The binder covers a face of a DUF4488 domain-containing protein from Flavobacteriaceae where strands, loops and a short stretch of helix bring aromatic, aliphatic and polar side chains together. The binder is a nanobody, numbered sequentially along its chain, as is the target. All structures here are computer models, and every effect on binding is a prediction from scoring them, not a measurement.

Target: MKKIIKQSVFAITVMMTIISCGVQKVNSPKDDLIGTWQMCNAAGEVEENLYGNKNQIRYKIISSDKFTLIDLNSKHKQVLNSFVGSYTIDKDVYTEHILYTNSNFNTLLGDTFSYKYKIEDDLLTIEGIGNPYNEIWKKVE

Starting nanobody: QVQLVETGGGLVQPGGSLRLSCTASGFKIVIQASTWYRQAPGKQRELVAVISPAGDEANYTDSVRGRFTISRDNTKNMVYLQMNSLKPEDTAVYYCNVVNSKSWGQGTQVTVSS

The two are predicted to dock like this:
Amino acid sequence: MKKIIKQSVFAITVMMTIISCGVQKVNSPKDDLIGTWQMCNAAGEVEENLYGNKNQIRYKIISSDKFTLIDLNSKHKQVLNSFVGSYTIDKDVYTEHILYTNSNFNTLLGDTFSYKYKIEDDLLTIEGIGNPYNEIWKKVE
Amino acid sequence: QVQLVETGGGLVQPGGSLRLSCTASGFKIVIQASTWYRQAPGKQRELVAVISPAGDEANYTDSVRGRFTISRDNTKNMVYLQMNSLKPEDTAVYYCNVVNSKSWGQGTQVTVSS
Repeated sequence: MKKIIKQSVFAITVMMTIISCGVQKVNSPKDDLIGTWQMCNAAGEVEENLYGNKNQIRYKIISSDKFTLIDLNSKHKQVLNSFVGSYTIDKDVYTEHILYTNSNFNTLLGDTFSYKYKIEDDLLTIEGIGNPYNEIWKKVE
Repeated sequence: QVQLVETGGGLVQPGGSLRLSCTASGFKIVIQASTWYRQAPGKQRELVAVISPAGDEANYTDSVRGRFTISRDNTKNMVYLQMNSLKPEDTAVYYCNVVNSKSWGQGTQVTVSS
């Protein structure tokens, strides 16, 4: 006669301790772009001979709200050119807005470049919209 | 519109010189490395010279090294190829290009003939 009470009480008590919701991190589309990317040749390979010249390296560094392009000479250990700006993402369109340049890039100041972009594994492919820049970038971070 | 226009070709005797010019319009050439290619009849297009975006480094195919000089004027949006000590083997249509561009101009004919 006393066995009915014990099953109902324990079923309710177990429900009070579960706080397991919301533990998964949700990645934004920007998370895939954030990082350091090195410009590839047309075959998608990172080489210092990207321009048929073994001393030339180009990085694109993308943070949460800024991008930086840097040209390096690996033989002379020099930073040659850079521009810095902001970017936006709208679906599969990546748009860069150039806010700062070094003197060699002064003619690019205030320019905007839009690309259709795709990321597959560690490769970023961009295709210029209204510009001739069709580029392959490999993530190096 | 994105456009590349090559000029300065012509007929020259062996040992002569020519200066090729490339004018870019619809984009700013400074952002990318620039190249000269050539194509002789019945042959594949081959790289001749490349210049870095800043103009600080240049490289050449072996057959033209020491005879040809690539240069750029970013303020005029132009690339040049100075061609000295020309040989009959240099006869080709010459094209400028920008690295990773699929767009080509008409080219300029260089003919080295005795």

Each mutant is compared with the template, the best design so far. All substitutions are in the nanobody.

The first mutant changes isoleucine 31 to phenylalanine, serine 52 to leucine and alanine 54 to valine. Ile31, in CDR1, packs against target Phe83, Leu108 and Tyr133, while the two CDR2 residues only graze the surface. The mutant ranks far worse, with no reliable binding pose. All three side chains grow, so crowding is plausible.

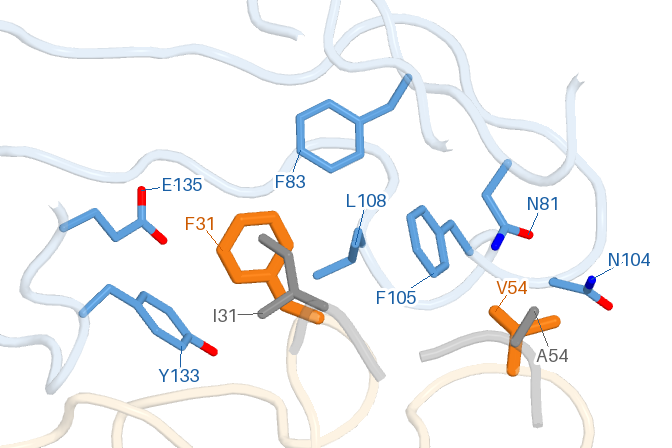
Isoleucine 31 to phenylalanine and alanine 54 to valine near target Phe83, Tyr133 and Asn81, with old side chains gray, new ones orange and target residues blue. Throughout, dashed lines are the polar contacts of just the one model drawn; the discussion ignores those that don't recur across predictions.

Next, CDR2 changes by alanine 58 to proline and asparagine 59 to isoleucine. Ala58 brushes target Asn53, and Asn59 hydrogen-bonds to the backbone of target Gly52. This pair scores above the starting design and becomes the template. Ile59 lies against target Gly52 and Asn53, and new hydrogen bonds reach target Asn104. Pro58 makes no lasting contact, but may stiffen the loop.

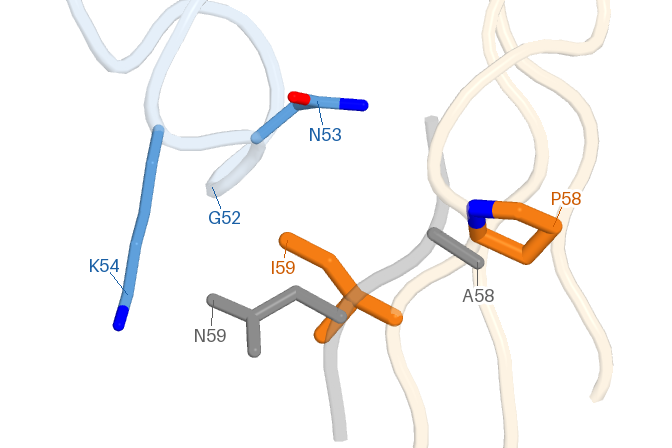
Alanine 58 to proline and asparagine 59 to isoleucine beside target Gly52, Asn53 and Lys54.

Isoleucine 31 to proline is combined with glutamine 32 to glycine and alanine 54 to glycine. Here Ile31 touches target Leu108, Phe113 and Tyr133, Gln32 hydrogen-bonds to target Tyr51 and Glu135, and Ala54 rests on target Leu80. The result ranks better, and all three substitutions are kept. Pro31 retains the old packing and the backbone hydrogen bond to target Arg58, and adds target Phe83. The glycines make little contact, so smaller residues may simply let the loops seat better.

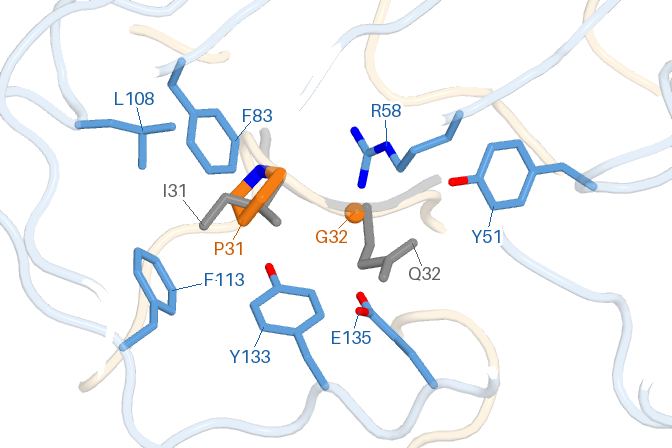
Isoleucine 31 to proline and glutamine 32 to glycine among target Tyr51, Arg58, Phe83 and Tyr133.

Another mutant pairs phenylalanine 27 to methionine with serine 101 to tyrosine. Phe27 lies on target Pro132 and Tyr133, and Ser101, in CDR3, skims target Pro132 and Asn134. It scores far below the template and yields no dependable pose. Either losing a flat ring or adding bulk nearby could be responsible.

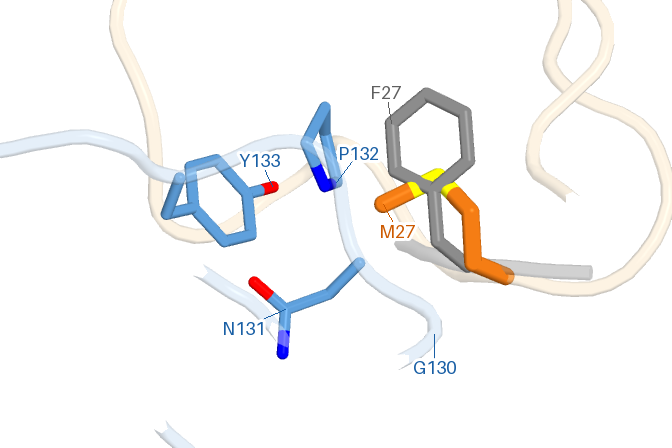
Phenylalanine 27 to methionine beside target Pro132 and Tyr133.

Isoleucine 29 to aspartate comes with glycine 54 to asparagine. The backbone of Ile29 hydrogen-bonds to target Tyr133, and Gly54 grazes target Asn81. By the score this is far inferior, and its placement is uncertain. A charge beside the target's aromatic residues may be costly to shield from water.

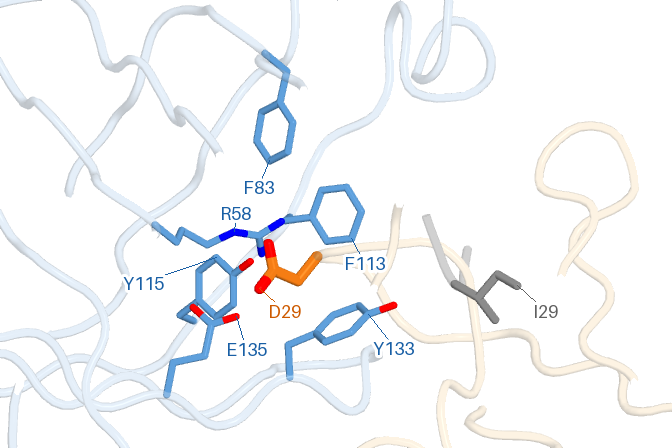
Isoleucine 29 to aspartate, overlaid on the template's pose, near target Phe83, Phe113 and Tyr133.

Proline 31 to leucine and serine 52 to alanine alter one residue in the target's hydrophobic patch and another just touching target Gln56. The mutant ranks far worse. Leu31 adds target Phe105 and Ala52 meets target Asn53, but binder Phe27 leaves target Tyr133 and binder Val50 leaves target Tyr51. The local gains seem to come at the neighbors' expense.

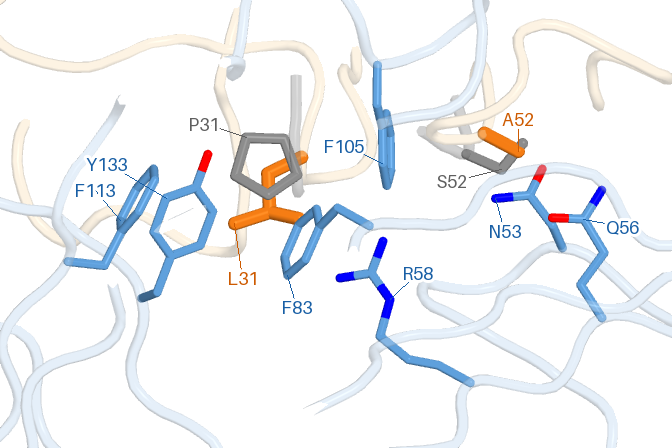
Proline 31 to leucine and serine 52 to alanine with target Asn53, Phe83, Phe105 and Tyr133.

Glycine 26 to alanine, glycine 32 to alanine and valine 99 to isoleucine each add one carbon. The glycines brush target Gly130 and Tyr133, respectively, and Val99 packs against target Tyr51. Together they score below the template. Ala32 now presses on target Tyr133 while binder Phe27 loses that contact, suggesting little spare room around the ring.

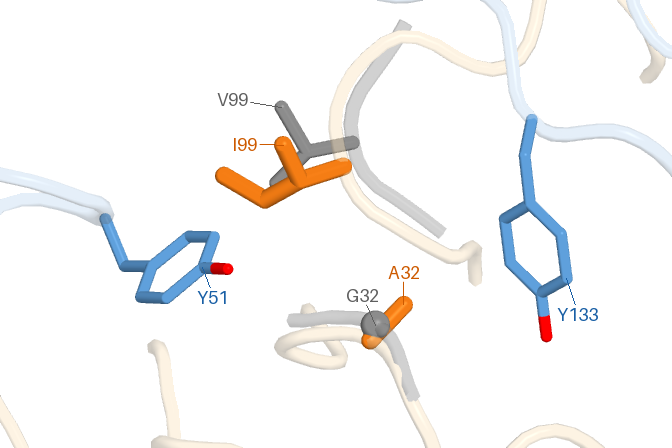
Glycine 32 to alanine and valine 99 to isoleucine against target Tyr133 and Tyr51.

Isoleucine 51 to alanine is joined by isoleucine 59 to asparagine, a return to the starting residue. Ile51 has no persistent target contact, and Ile59 rests on target Gly52. Superior by the score, this mutant is the new template. Ala51 barely reaches the target and Asn59 keeps the Gly52 contact. Binder Asp56, however, gains hydrogen bonds to target Lys54 and Asn55, and the backbone of binder Pro53 bonds to target Asn81. CDR2 apparently settles into a better polar fit, although Pro31 loses some packing.

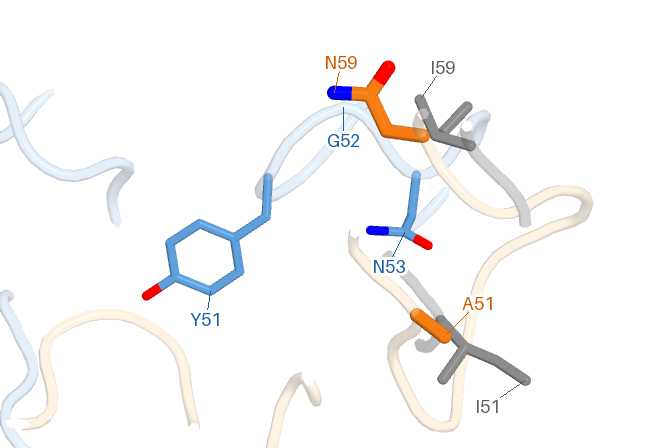
Isoleucine 51 to alanine and isoleucine 59 to asparagine near target Tyr51, Gly52 and Asn53.

The next mutant carries phenylalanine 27 to isoleucine, lysine 28 to arginine and proline 58 to isoleucine. Phe27 covers target Pro132 and Tyr133, Lys28 forms a salt bridge with target Asp111 and bonds to the backbone of target Thr107, and Pro58 grazes target Asn53. It ranks far worse, with no trustworthy pose. Arginine preserves the charge but not the shape, though the other substitutions could equally be at fault.

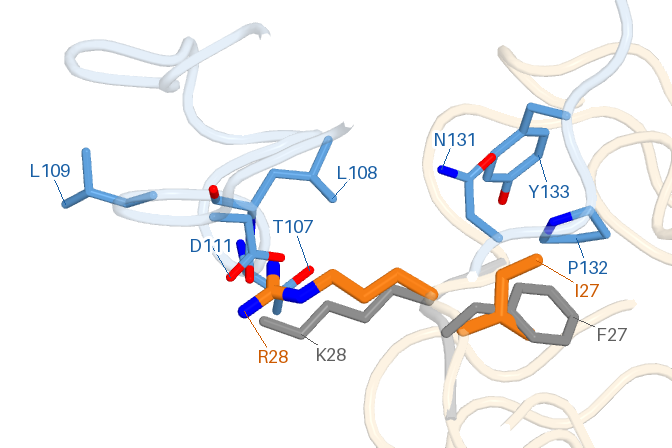
Phenylalanine 27 to isoleucine and lysine 28 to arginine, overlaid on the template's pose, near target Asp111, Pro132 and Tyr133.

Proline 53 to leucine accompanies valine 99 to leucine. Pro53 packs against target Phe105 and Val99 against target Tyr51. The pair scores far below the template. Leu53 shifts to target Asn53 and Gln56, and Leu99 adds target Met39, while binder Pro31 comes away from target Leu108 and Tyr133. The longer side chains may displace CDR1.

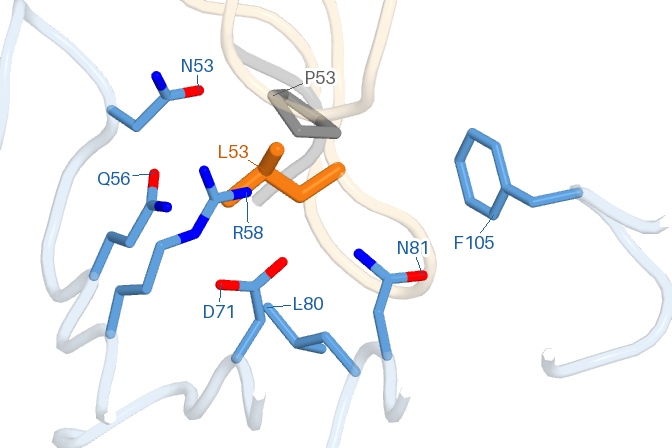
Proline 53 to leucine among target Asn53, Gln56, Asn81 and Phe105.

Glycine 55 to histidine and glutamate 57 to leucine flank binder Asp56, and both original residues lightly touch the target loop around Lys54. This mutant is inferior by the score. His55 packs against target Leu80, but Asp56 loses its hydrogen bonds to target Lys54, Asn55 and Asn73, probably a poor exchange.

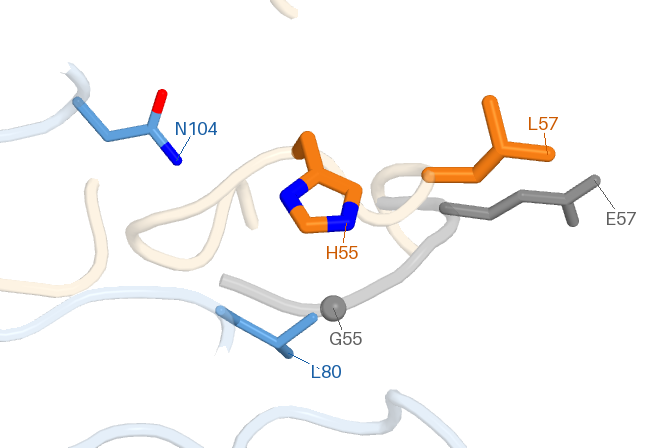
Glycine 55 to histidine and glutamate 57 to leucine near target Leu80 and Asn104, with the template overlaid on the new pose.

Proline 53 to phenylalanine, aspartate 56 to glutamate and serine 101 to leucine are made together. Pro53 touches target Phe105, Asp56 holds the hydrogen bonds just described, and Ser101 skims target Pro132. The combination ranks far worse. Phe53 and Leu101 pack against those same partners, but Glu56 makes no stable contact. The polar site may require the shorter acid.

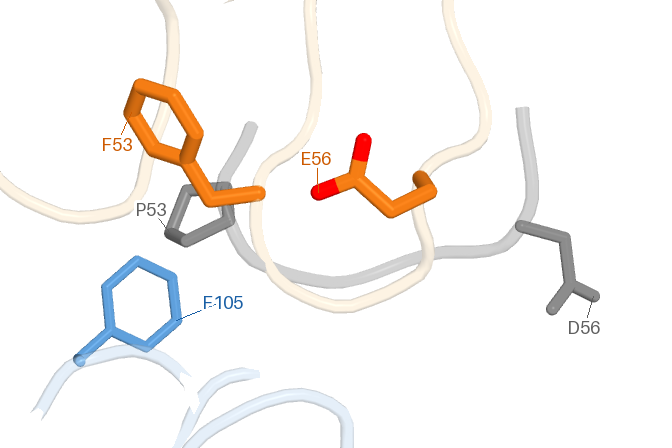
Proline 53 to phenylalanine and aspartate 56 to glutamate with target Phe105, the template overlaid on the new pose.

Glycine 32 to tyrosine and glycine 54 to alanine add side chains where the binder grazes target Tyr133 and the area around target Asn81. The mutant scores far below the template. Tyr32 packs against target Tyr133 and bonds to target Glu135, but binder Pro31 loses Tyr133 and binder Asp56 loses hydrogen bonds. Filling these spaces appears to unseat both loops.

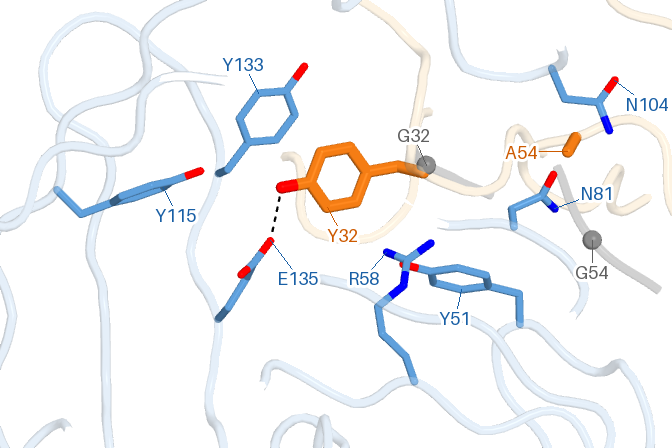
Glycine 32 to tyrosine and glycine 54 to alanine near target Asn81, Tyr133 and Glu135, with the template overlaid on the new pose.

Glycine 32 to asparagine is tested with asparagine 59 to tyrosine, at positions adjoining target Tyr133 and Gly52, respectively. The outcome is far inferior by the score. Asn32 bonds to target Arg58, but Tyr59 hardly reaches target Gly52, and binder Ser52 and Pro53 lose hydrogen bonds. A shift of CDR2 may outweigh the new bond.

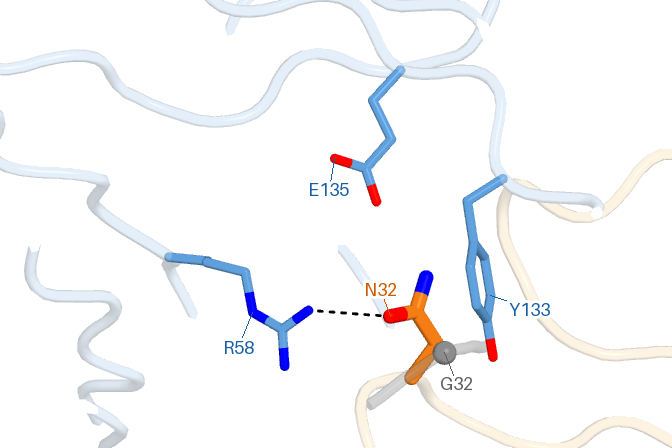
Glycine 32 to asparagine with target Arg58, Tyr133 and Glu135.

Proline 31 to phenylalanine is paired with valine 98 to glutamate. Pro31 touches target Leu108 and Tyr133, and Val98 lies on target Pro132 and Tyr133. The mutant ranks far worse, although Phe31 also reaches target Leu69, Phe83 and Phe105. Glu98 puts a charge against a largely nonpolar surface, and binder Asp56 loses hydrogen bonds; either could offset the extra packing.

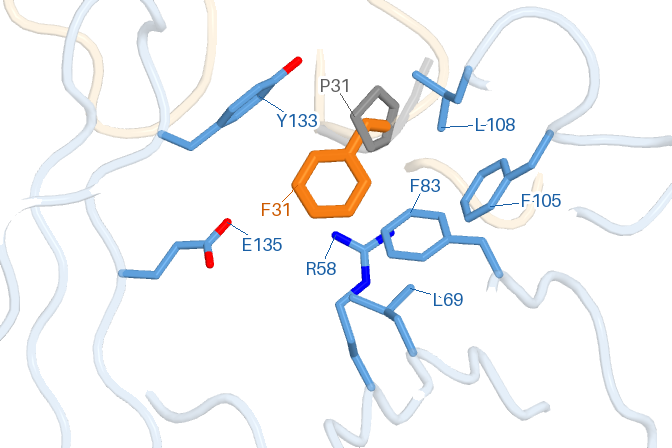
Proline 31 to phenylalanine among target Arg58, Leu69, Phe83, Phe105, Leu108 and Tyr133.

Glycine 26 to serine comes with serine 52 to proline. Gly26 brushes target Gly130, while Ser52 hydrogen-bonds to target Asn53 and Gln56. This mutant scores below the template. Ser26 still only grazes the target, and Pro52 merely packs against target Asn53. Proline has neither a hydroxyl nor a backbone NH, which likely explains the missing bonds.

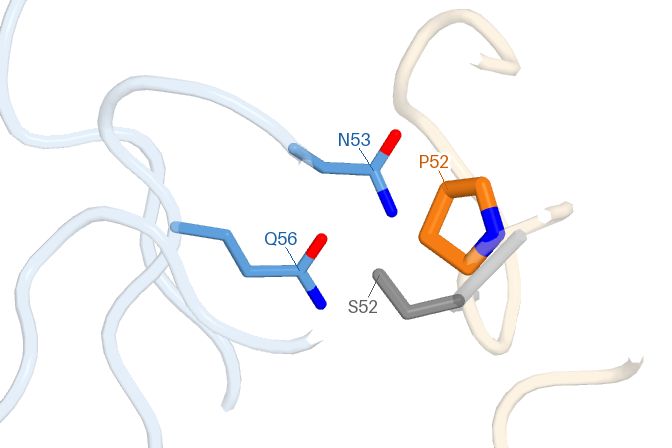
Serine 52 to proline beside target Asn53 and Gln56.

The best design overall is therefore the template carrying Pro31, Gly32, Ala51, Gly54 and Pro58, with Asn59 restored. It ranks far better than the start, and its interface is predicted with confidence.

Final nanobody: QVQLVETGGGLVQPGGSLRLSCTASGFKIVPGASTWYRQAPGKQRELVAVASPGGDEPNYTDSVRGRFTISRDNTKNMVYLQMNSLKPEDTAVYYCNVVNSKSWGQGTQVTVSS

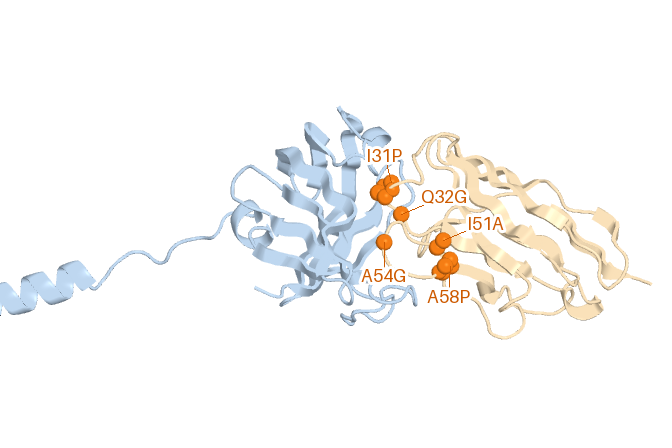
The final complex, with the target pale blue, the binder pale orange and side chains that differ from the start as orange spheres.

Because substitutions came in groups, the lessons for single positions are inferences. The predictions favor a close hydrophobic fit over target Phe105, Leu108, Pro132 and Tyr133, supplied by the binder's aromatic Phe27 and compact Val30, Pro31 and Val98, with binder Ala33 and Val99 on target Tyr51. Around this core, binder Lys28 and Lys102 offer positive charges to target Asp111 and Glu127, and binder Asn100 bonds to target Asn134. In CDR2, the short polar Ser52 and Asp56, with the backbone of Pro53, suit target Asn53, Asn55, Gln56, Asn73 and Asn81.

The predictions also favor glycine at binder positions 32 and 54. They argue against bulky residues at 31 and 53, acidic ones at 29 and 98, and extra packing gained at the cost of the CDR2 hydrogen bonds.